Researcher: The target is a bacterial protein with a luciferase-like domain, and the binder is an 85-residue minibinder.

Target sequence: MEQLGKTTRPIGIHSPGFVATTDAEAQETLWPHYQTMFGRLGRERGWLPTTKDRYLEEIHHGSLYVGSPETVAKKIATTMRDLKIQRFDMKYSTGPVPHQALLTCIQLYGEKVIPMVHELLKA

Starting binder: MSEELEKAVEEFLAEVEAEGLFDDPDGDFYEMIGVDFDGVPTVSGPVASIIDRYAEKVKDLSPEERVKFFIIAIVAALEKYAERQ

Here is the predicted structure of the unmutated complex.
Amino acid sequence: MEQLGKTTRPIGIHSPGFVATTDAEAQETLWPHYQTMFGRLGRERGWLPTTKDRYLEEIHHGSLYVGSPETVAKKIATTMRDLKIQRFDMKYSTGPVPHQALLTCIQLYGEKVIPMVHELLKA
Amino acid sequence: MSEELEKAVEEFLAEVEAEGLFDDPDGDFYEMIGVDFDGVPTVSGPVASIIDRYAEKVKDLSPEERVKFFIIAIVAALEKYAERQ
């Protein structure tokens, strides 16, 4: 779904994600909090339980942008090219991620992911 | 960090406080950092309009320093929000 801001902004989307130094670190850090959040919602709404396999499927082939800066930047750039959009927002409030992990994610996103996406979109 | 950047961050946090956004119990206080086609960072969510006003104060800084402002301001806001929860 497109997101429109309060002023004129480029057409874009937002998706949940999480960035850490490595793919494994990002996946392991987010998983227990993702499971807690969507496990509770699934019980309340009658959904099937969230499994590690489903979580990894969403990362590899779905709408979760989880990994190292390189993995996340490549996935974002691919999404932006495929959908012909000019903006992508990462929503990193998926579950109660520890405060320091969230701060590191935002720093890596700004310092590494954003510049990498810019370079990938030039190519 | 420059004194101008530090002051802008302090004023931003004071305005977020004044709007009551640190006391949002529903967890709608969150930050999204986006990237546009030119690689310029954007923000969305409940603080976006406030942070846009403070970005005007840093408009004459380099693009790198403006990105630092957004990172530092968002990180500081999240730290304060977490302390309130």

What does the site look like?

Modeller: It combines a target strand, R87 to K91, with a helical surface running from H99 to L121. The binder's first strand pairs with that strand through I33 and V35, while its third helix lies against target L102, L103, I106 and G110. All structures and binding effects here are computed and would need testing in the laboratory.

Researcher: Each candidate is compared with the working design, the best so far. What does I33W+D38R+G39V do?

Modeller: Computed binding goes down, and no reliable pose emerges. Binder I33 nestles among target Y92, I106 and Y109, where tryptophan may be too large. D38 and G39 hydrogen-bond to target H118 through their backbones, and replacing glycine could strain that turn. Any of the three could be responsible.

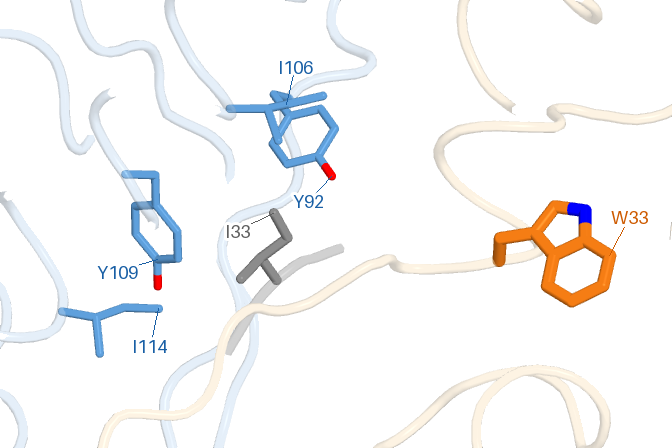
I33W overlaid on the earlier pose near target Y92, I106 and Y109, with the old side chain gray, the new one orange and target residues blue. The close-ups each come from a single predicted structure, whose polar contacts are dashed; the description keeps to bonds found in a majority of the models.

Researcher: And F37V+A82R?

Modeller: Computed binding goes up, making this the working design. In the binder's loop, V37 keeps phenylalanine's backbone bond to target Q86 and its packing against Q86 and L121, so a ring seems unnecessary. On the third helix, R82 rests against target H99, which alanine hardly reaches. Binder S44 gains a hydrogen bond to target R87, while G34 loses its bond to D89. Neither mutation can be credited alone.

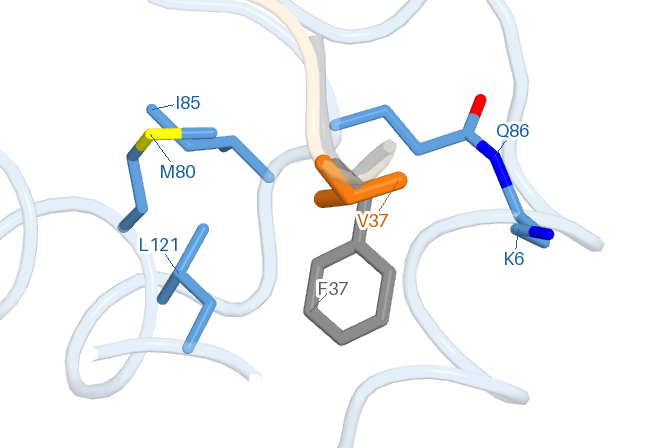
F37V beside target M80, I85, Q86 and L121.

Researcher: What about V35E+G39F?

Modeller: This sends computed binding sharply down, leaving the pose uncertain. Binder V35 sits against target I114 and V117, a greasy patch where burying a carboxylate should be costly. Phenylalanine also adds bulk where G39 only grazes target I114 and H118. The working design stands.

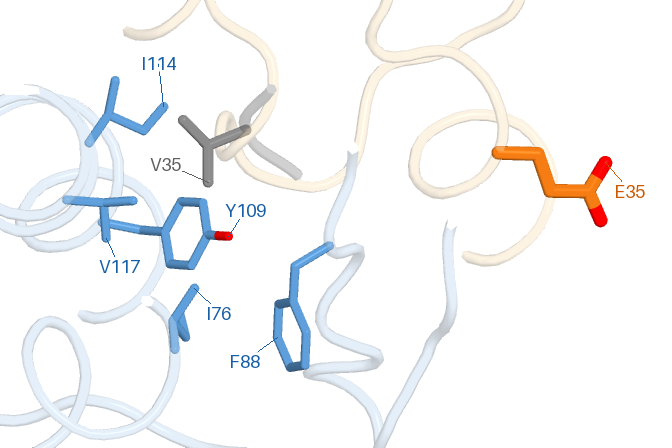
V35E overlaid on the earlier pose near target F88, I114 and V117.

Researcher: How does V67I fare?

Modeller: It takes computed binding up and is carried forward. Both valine and isoleucine on the binder's third helix lie against target G110. Glycine leaves room on a helix surface, and the extra carbon plausibly fills it better, though the contact partner is unchanged.

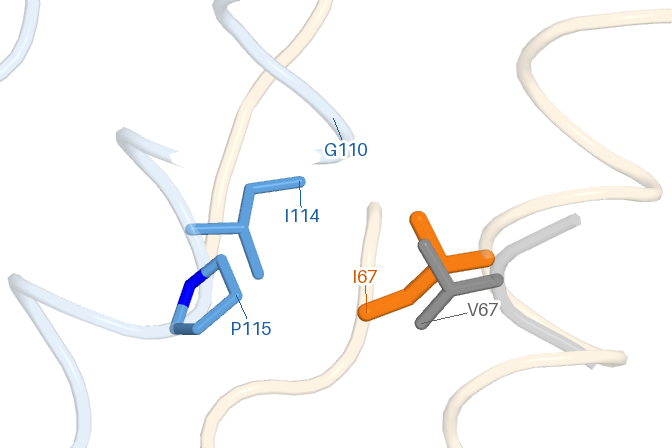
V67I beside target G110, I114 and P115.

Researcher: What happens with E31K+T42D?

Modeller: Computed binding goes far down, with no dependable placement of the binder. Its E31 leans on target Y92, next to K91, so lysine could bring like charges together. Its T42, on the second strand, hydrogen-bonds to target R87 and D89, and aspartate might be repelled by D89. Both mutations are dropped.

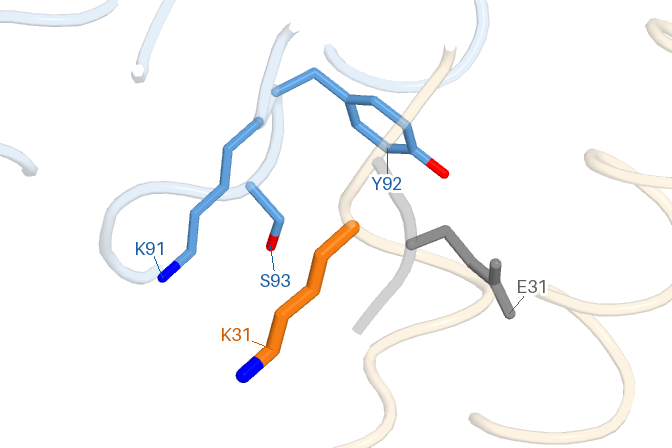
E31K beside target K91, Y92 and S93.

Researcher: And I74W+V75I, on the third helix?

Modeller: Up goes computed binding, and the working design takes both. W74 trades isoleucine's packing on target I106 for a hydrogen bond to Y92, while I75 covers target L103 and I106 as valine does. Binder E31 gains a salt bridge to target K91, a backbone bond to Y92 and contact with S93, though R82 leaves H99. The pair may help by seating that loop better.

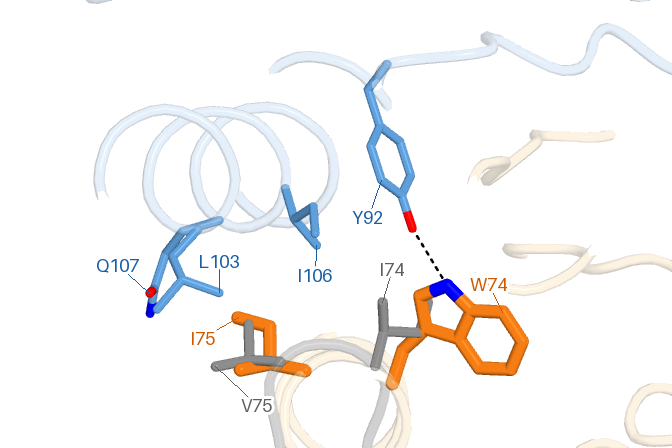
I74W and V75I beside target Y92, L103, I106 and Q107.

Researcher: What does Y30L+E31I+V35I give?

Modeller: Computed binding goes steeply down, so none is kept. Binder L30 and I31 retain the backbone bonds to target Y92, but I31 can only rest against K91, losing the salt bridge. I35 keeps valine's contacts with target F88, I114 and V117, while binder I71 shifts from I106 toward E111. The lost charge pair is a likely cause, although crowding at 35 or losing the ring at 30 could contribute.

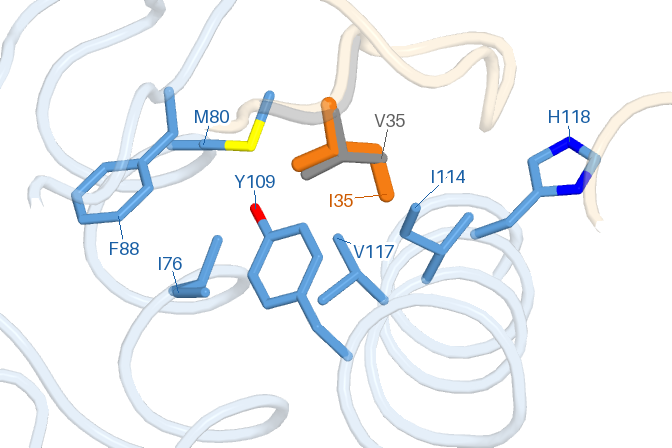
V35I beside target F88, Y109, I114 and V117.

Researcher: How about I33V+V35I+I75S?

Modeller: Again computed binding goes a long way down, this time without a trustworthy pose. Valine shortens the binder's reach toward target Y92 and Y109, and serine puts a small polar group against hydrophobic L103 and I106. V35I appears in both of these poor candidates, but never alone, so its share is unclear. The set is discarded.

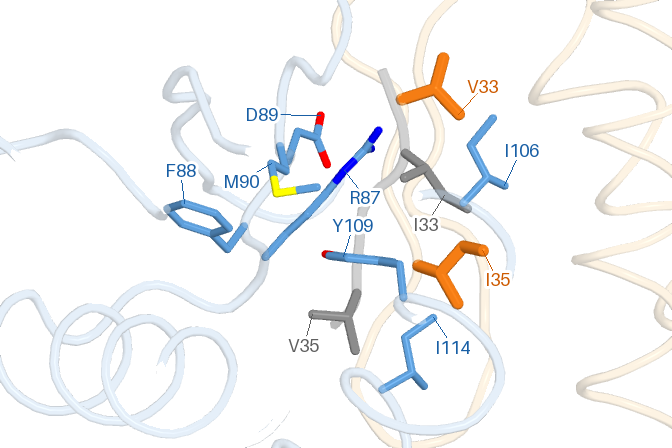
I33V and V35I overlaid on the earlier pose near target F88, M90, Y109 and I114.

Researcher: And Y30W+D38E+E79R?

Modeller: Computed binding goes up, and all three join the working design. The binder's loop residues W30 and E38 preserve backbone bonds to target Y92 and H118, respectively. R79 gives up glutamate's hydrogen bond to target H99 and lies against L103, which suits arginine's long hydrocarbon stem. Binder W74 now touches target I106 and R82 returns to H99, while P41 loses I114. Better helix packing is one possible explanation.

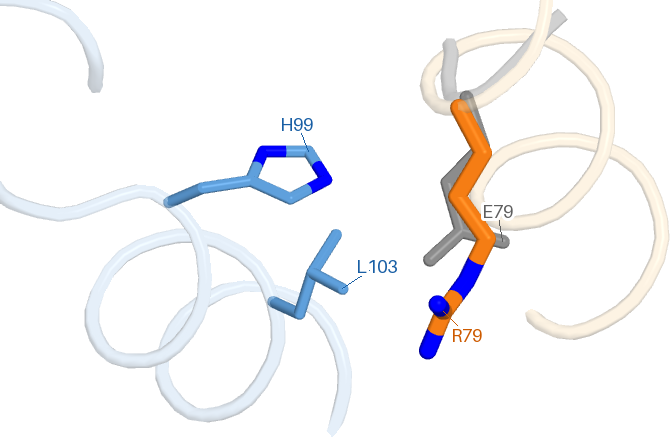
E79R beside target H99 and L103.

Researcher: What if E38D reverses one of those?

Modeller: Computed binding stays about level, and E38 remains. Either binder residue bonds to target H118 through its backbone, so side-chain length seems to matter little. That suggests the previous gain comes from Y30W, E79R or both.

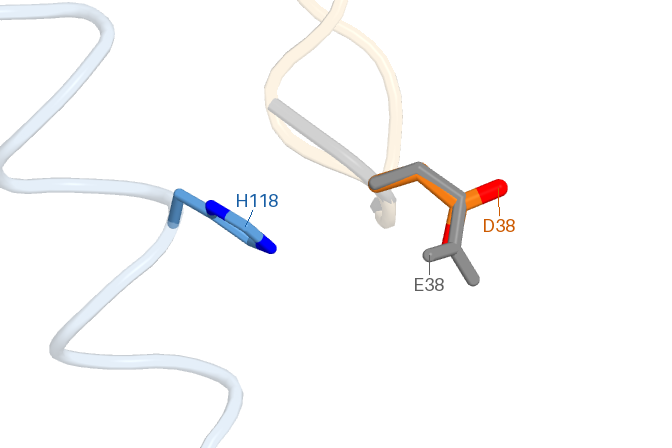
E38D beside target H118.

Researcher: What comes of E38S+T42S?

Modeller: Computed binding goes down heavily, and the pair is left behind. Binder S38 still bonds to target H118. S42 bonds to target R87 and touches R9, but lacks threonine's bond to D89 and packing on R87. Binder V43 and S44 also lose their hydrogen bonds in this polar patch, despite new backbone bonds from I33 to Y109 and G34 to D89. Threonine's methyl may steady the segment, though losing the charge at 38 could matter too.

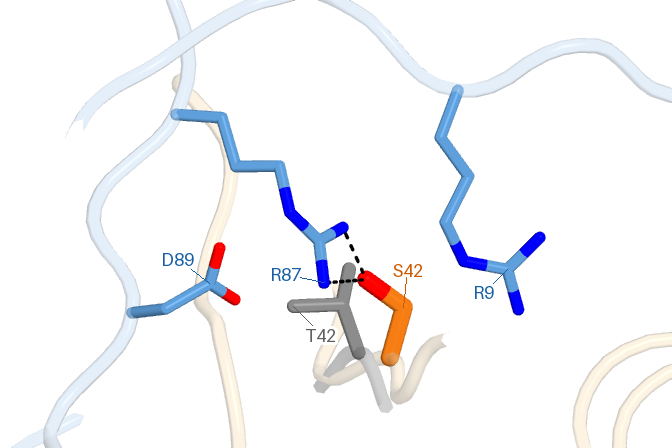
T42S beside target R9, R87 and D89.

Researcher: And K7R?

Modeller: There is essentially no change in computed binding, so K7 stays. This position on the binder's first helix makes no lasting contact with the target as either residue, and the charge is conserved.

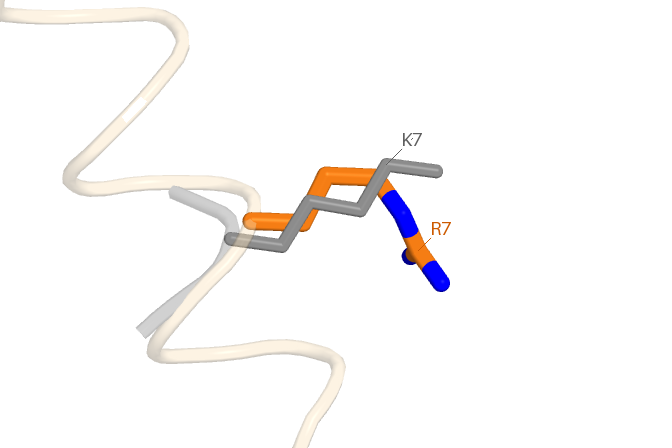
K7R, with no target residue close enough to be drawn.

Researcher: What about M32I+I33K+I71F?

Modeller: Computed binding goes far down and the pose becomes unreliable, so the working design holds. Binder M32 fits against target H14, M90 and K91, perhaps better than a branched residue can. K33 would put a charge in the hydrophobic space by target Y92 and Y109. F71 adds bulk where isoleucine meets target I106, Q107 and G110. Their effects cannot be separated.

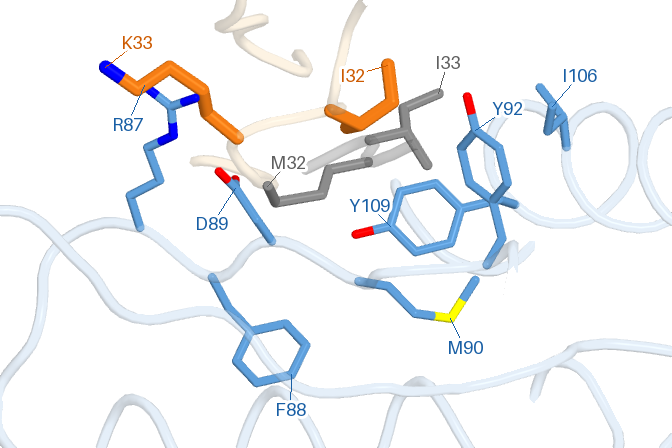
M32I and I33K overlaid on the earlier pose near target M90, Y92, I106 and Y109.

Researcher: How does V43I+S44K do?

Modeller: It drives computed binding markedly down and is not adopted. In this binder loop, I43 keeps the backbone bond to target R87. K44 forms a salt bridge with target D89, replacing serine's hydrogen bonds to R87 and D89. Binder P41 regains target I114, but I75 loses L103 and L78 loses Y92. Lysine may sit poorly beside R87, and the new bridge does not appear to repay the lost packing.

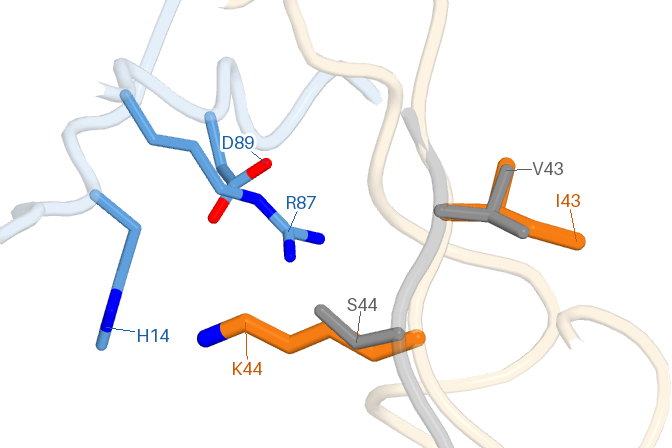
V43I and S44K beside target H14, R87 and D89.

Researcher: And I51Y?

Modeller: With this mutation computed binding goes up, and it enters the working design. Neither residue at this spot on the binder's second helix touches the target consistently. Elsewhere, binder P41 gains contact with target I114, and F70 with I106 and Y109. Tyrosine may adjust the binder's own packing, but the contacts do not show how.

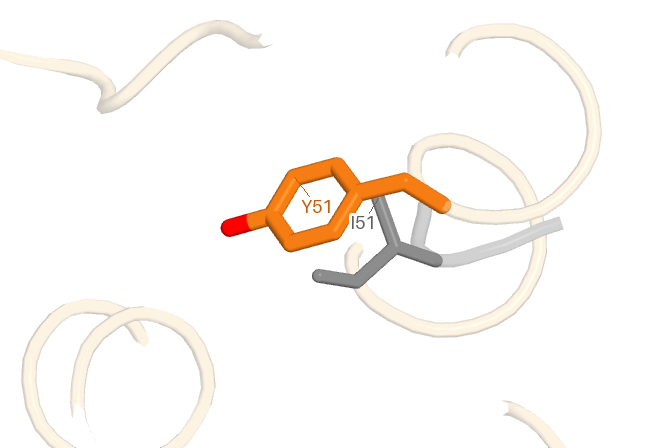
I51Y, with no target residue near enough to be shown.

Researcher: What does V35S+D36M do?

Modeller: Computed binding goes sharply down, with no convincing pose, and neither is retained. Serine removes the binder's hydrophobic cover from target I114 and V117. D36 only brushes target M80, Q86 and R87, although methionine might forfeit some attraction to the arginine. Lost packing at 35 seems the likelier cause.

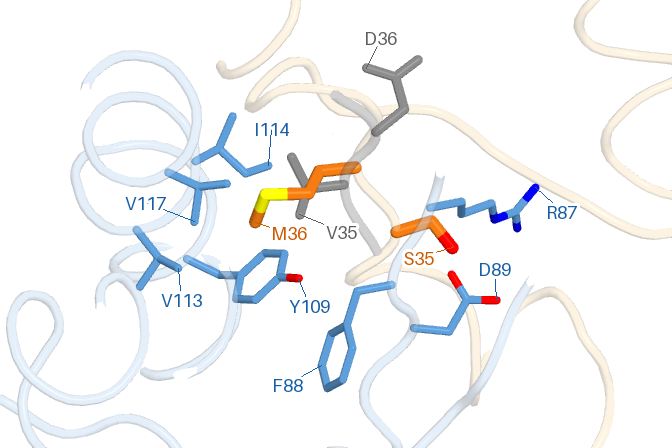
V35S and D36M overlaid on the earlier pose near target R87, F88, I114 and V117.

Researcher: Which design comes out best overall?

Modeller: The one carrying Y30W+F37V+D38E+I51Y+V67I+I74W+V75I+E79R+A82R. Its computed binding is far above the start's, and its interface is predicted with confidence.

Final binder: MSEELEKAVEEFLAEVEAEGLFDDPDGDFWEMIGVDVEGVPTVSGPVASIYDRYAEKVKDLSPEERIKFFIIAWIAALRKYRERQ

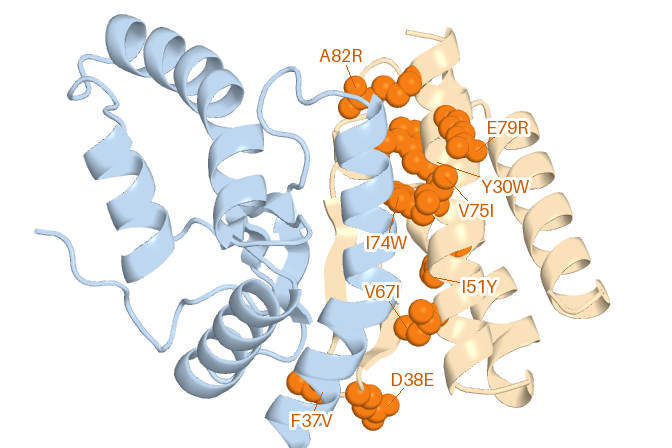
The final complex, with the target pale blue, the binder pale orange and side chains that differ from the start as orange spheres.

Researcher: So what does this target want from a binder?

Modeller: The predictions favor a strand whose backbone pairs with target Q86, F88, M90 and Y92. Along it, they favor binder M32, I33 against target Y92 and Y109, V35 against I114 and V117, and a hydrophobe at 37, where valine suffices. On the polar side, they favor binder E31 opposite target K91, and the small hydroxyl groups of T42 and S44 near R87 and D89. Either acidic residue serves at 38.

On the third helix, they favor hydrophobic cover for target L103, I106 and G110 from binder I67, F70, I71 and I75. The best design adds W74 bonding to target Y92, long arginines at 79 and 82 against L103 and H99, and tyrosine at 51 behind the interface.

The predictions argue against charged, polar or resized side chains at binder 33 and 35, bulk at 39, losing the acid at 31, and disturbing 42 to 44. Those warnings all come from combined mutations, so each is less certain for a single position.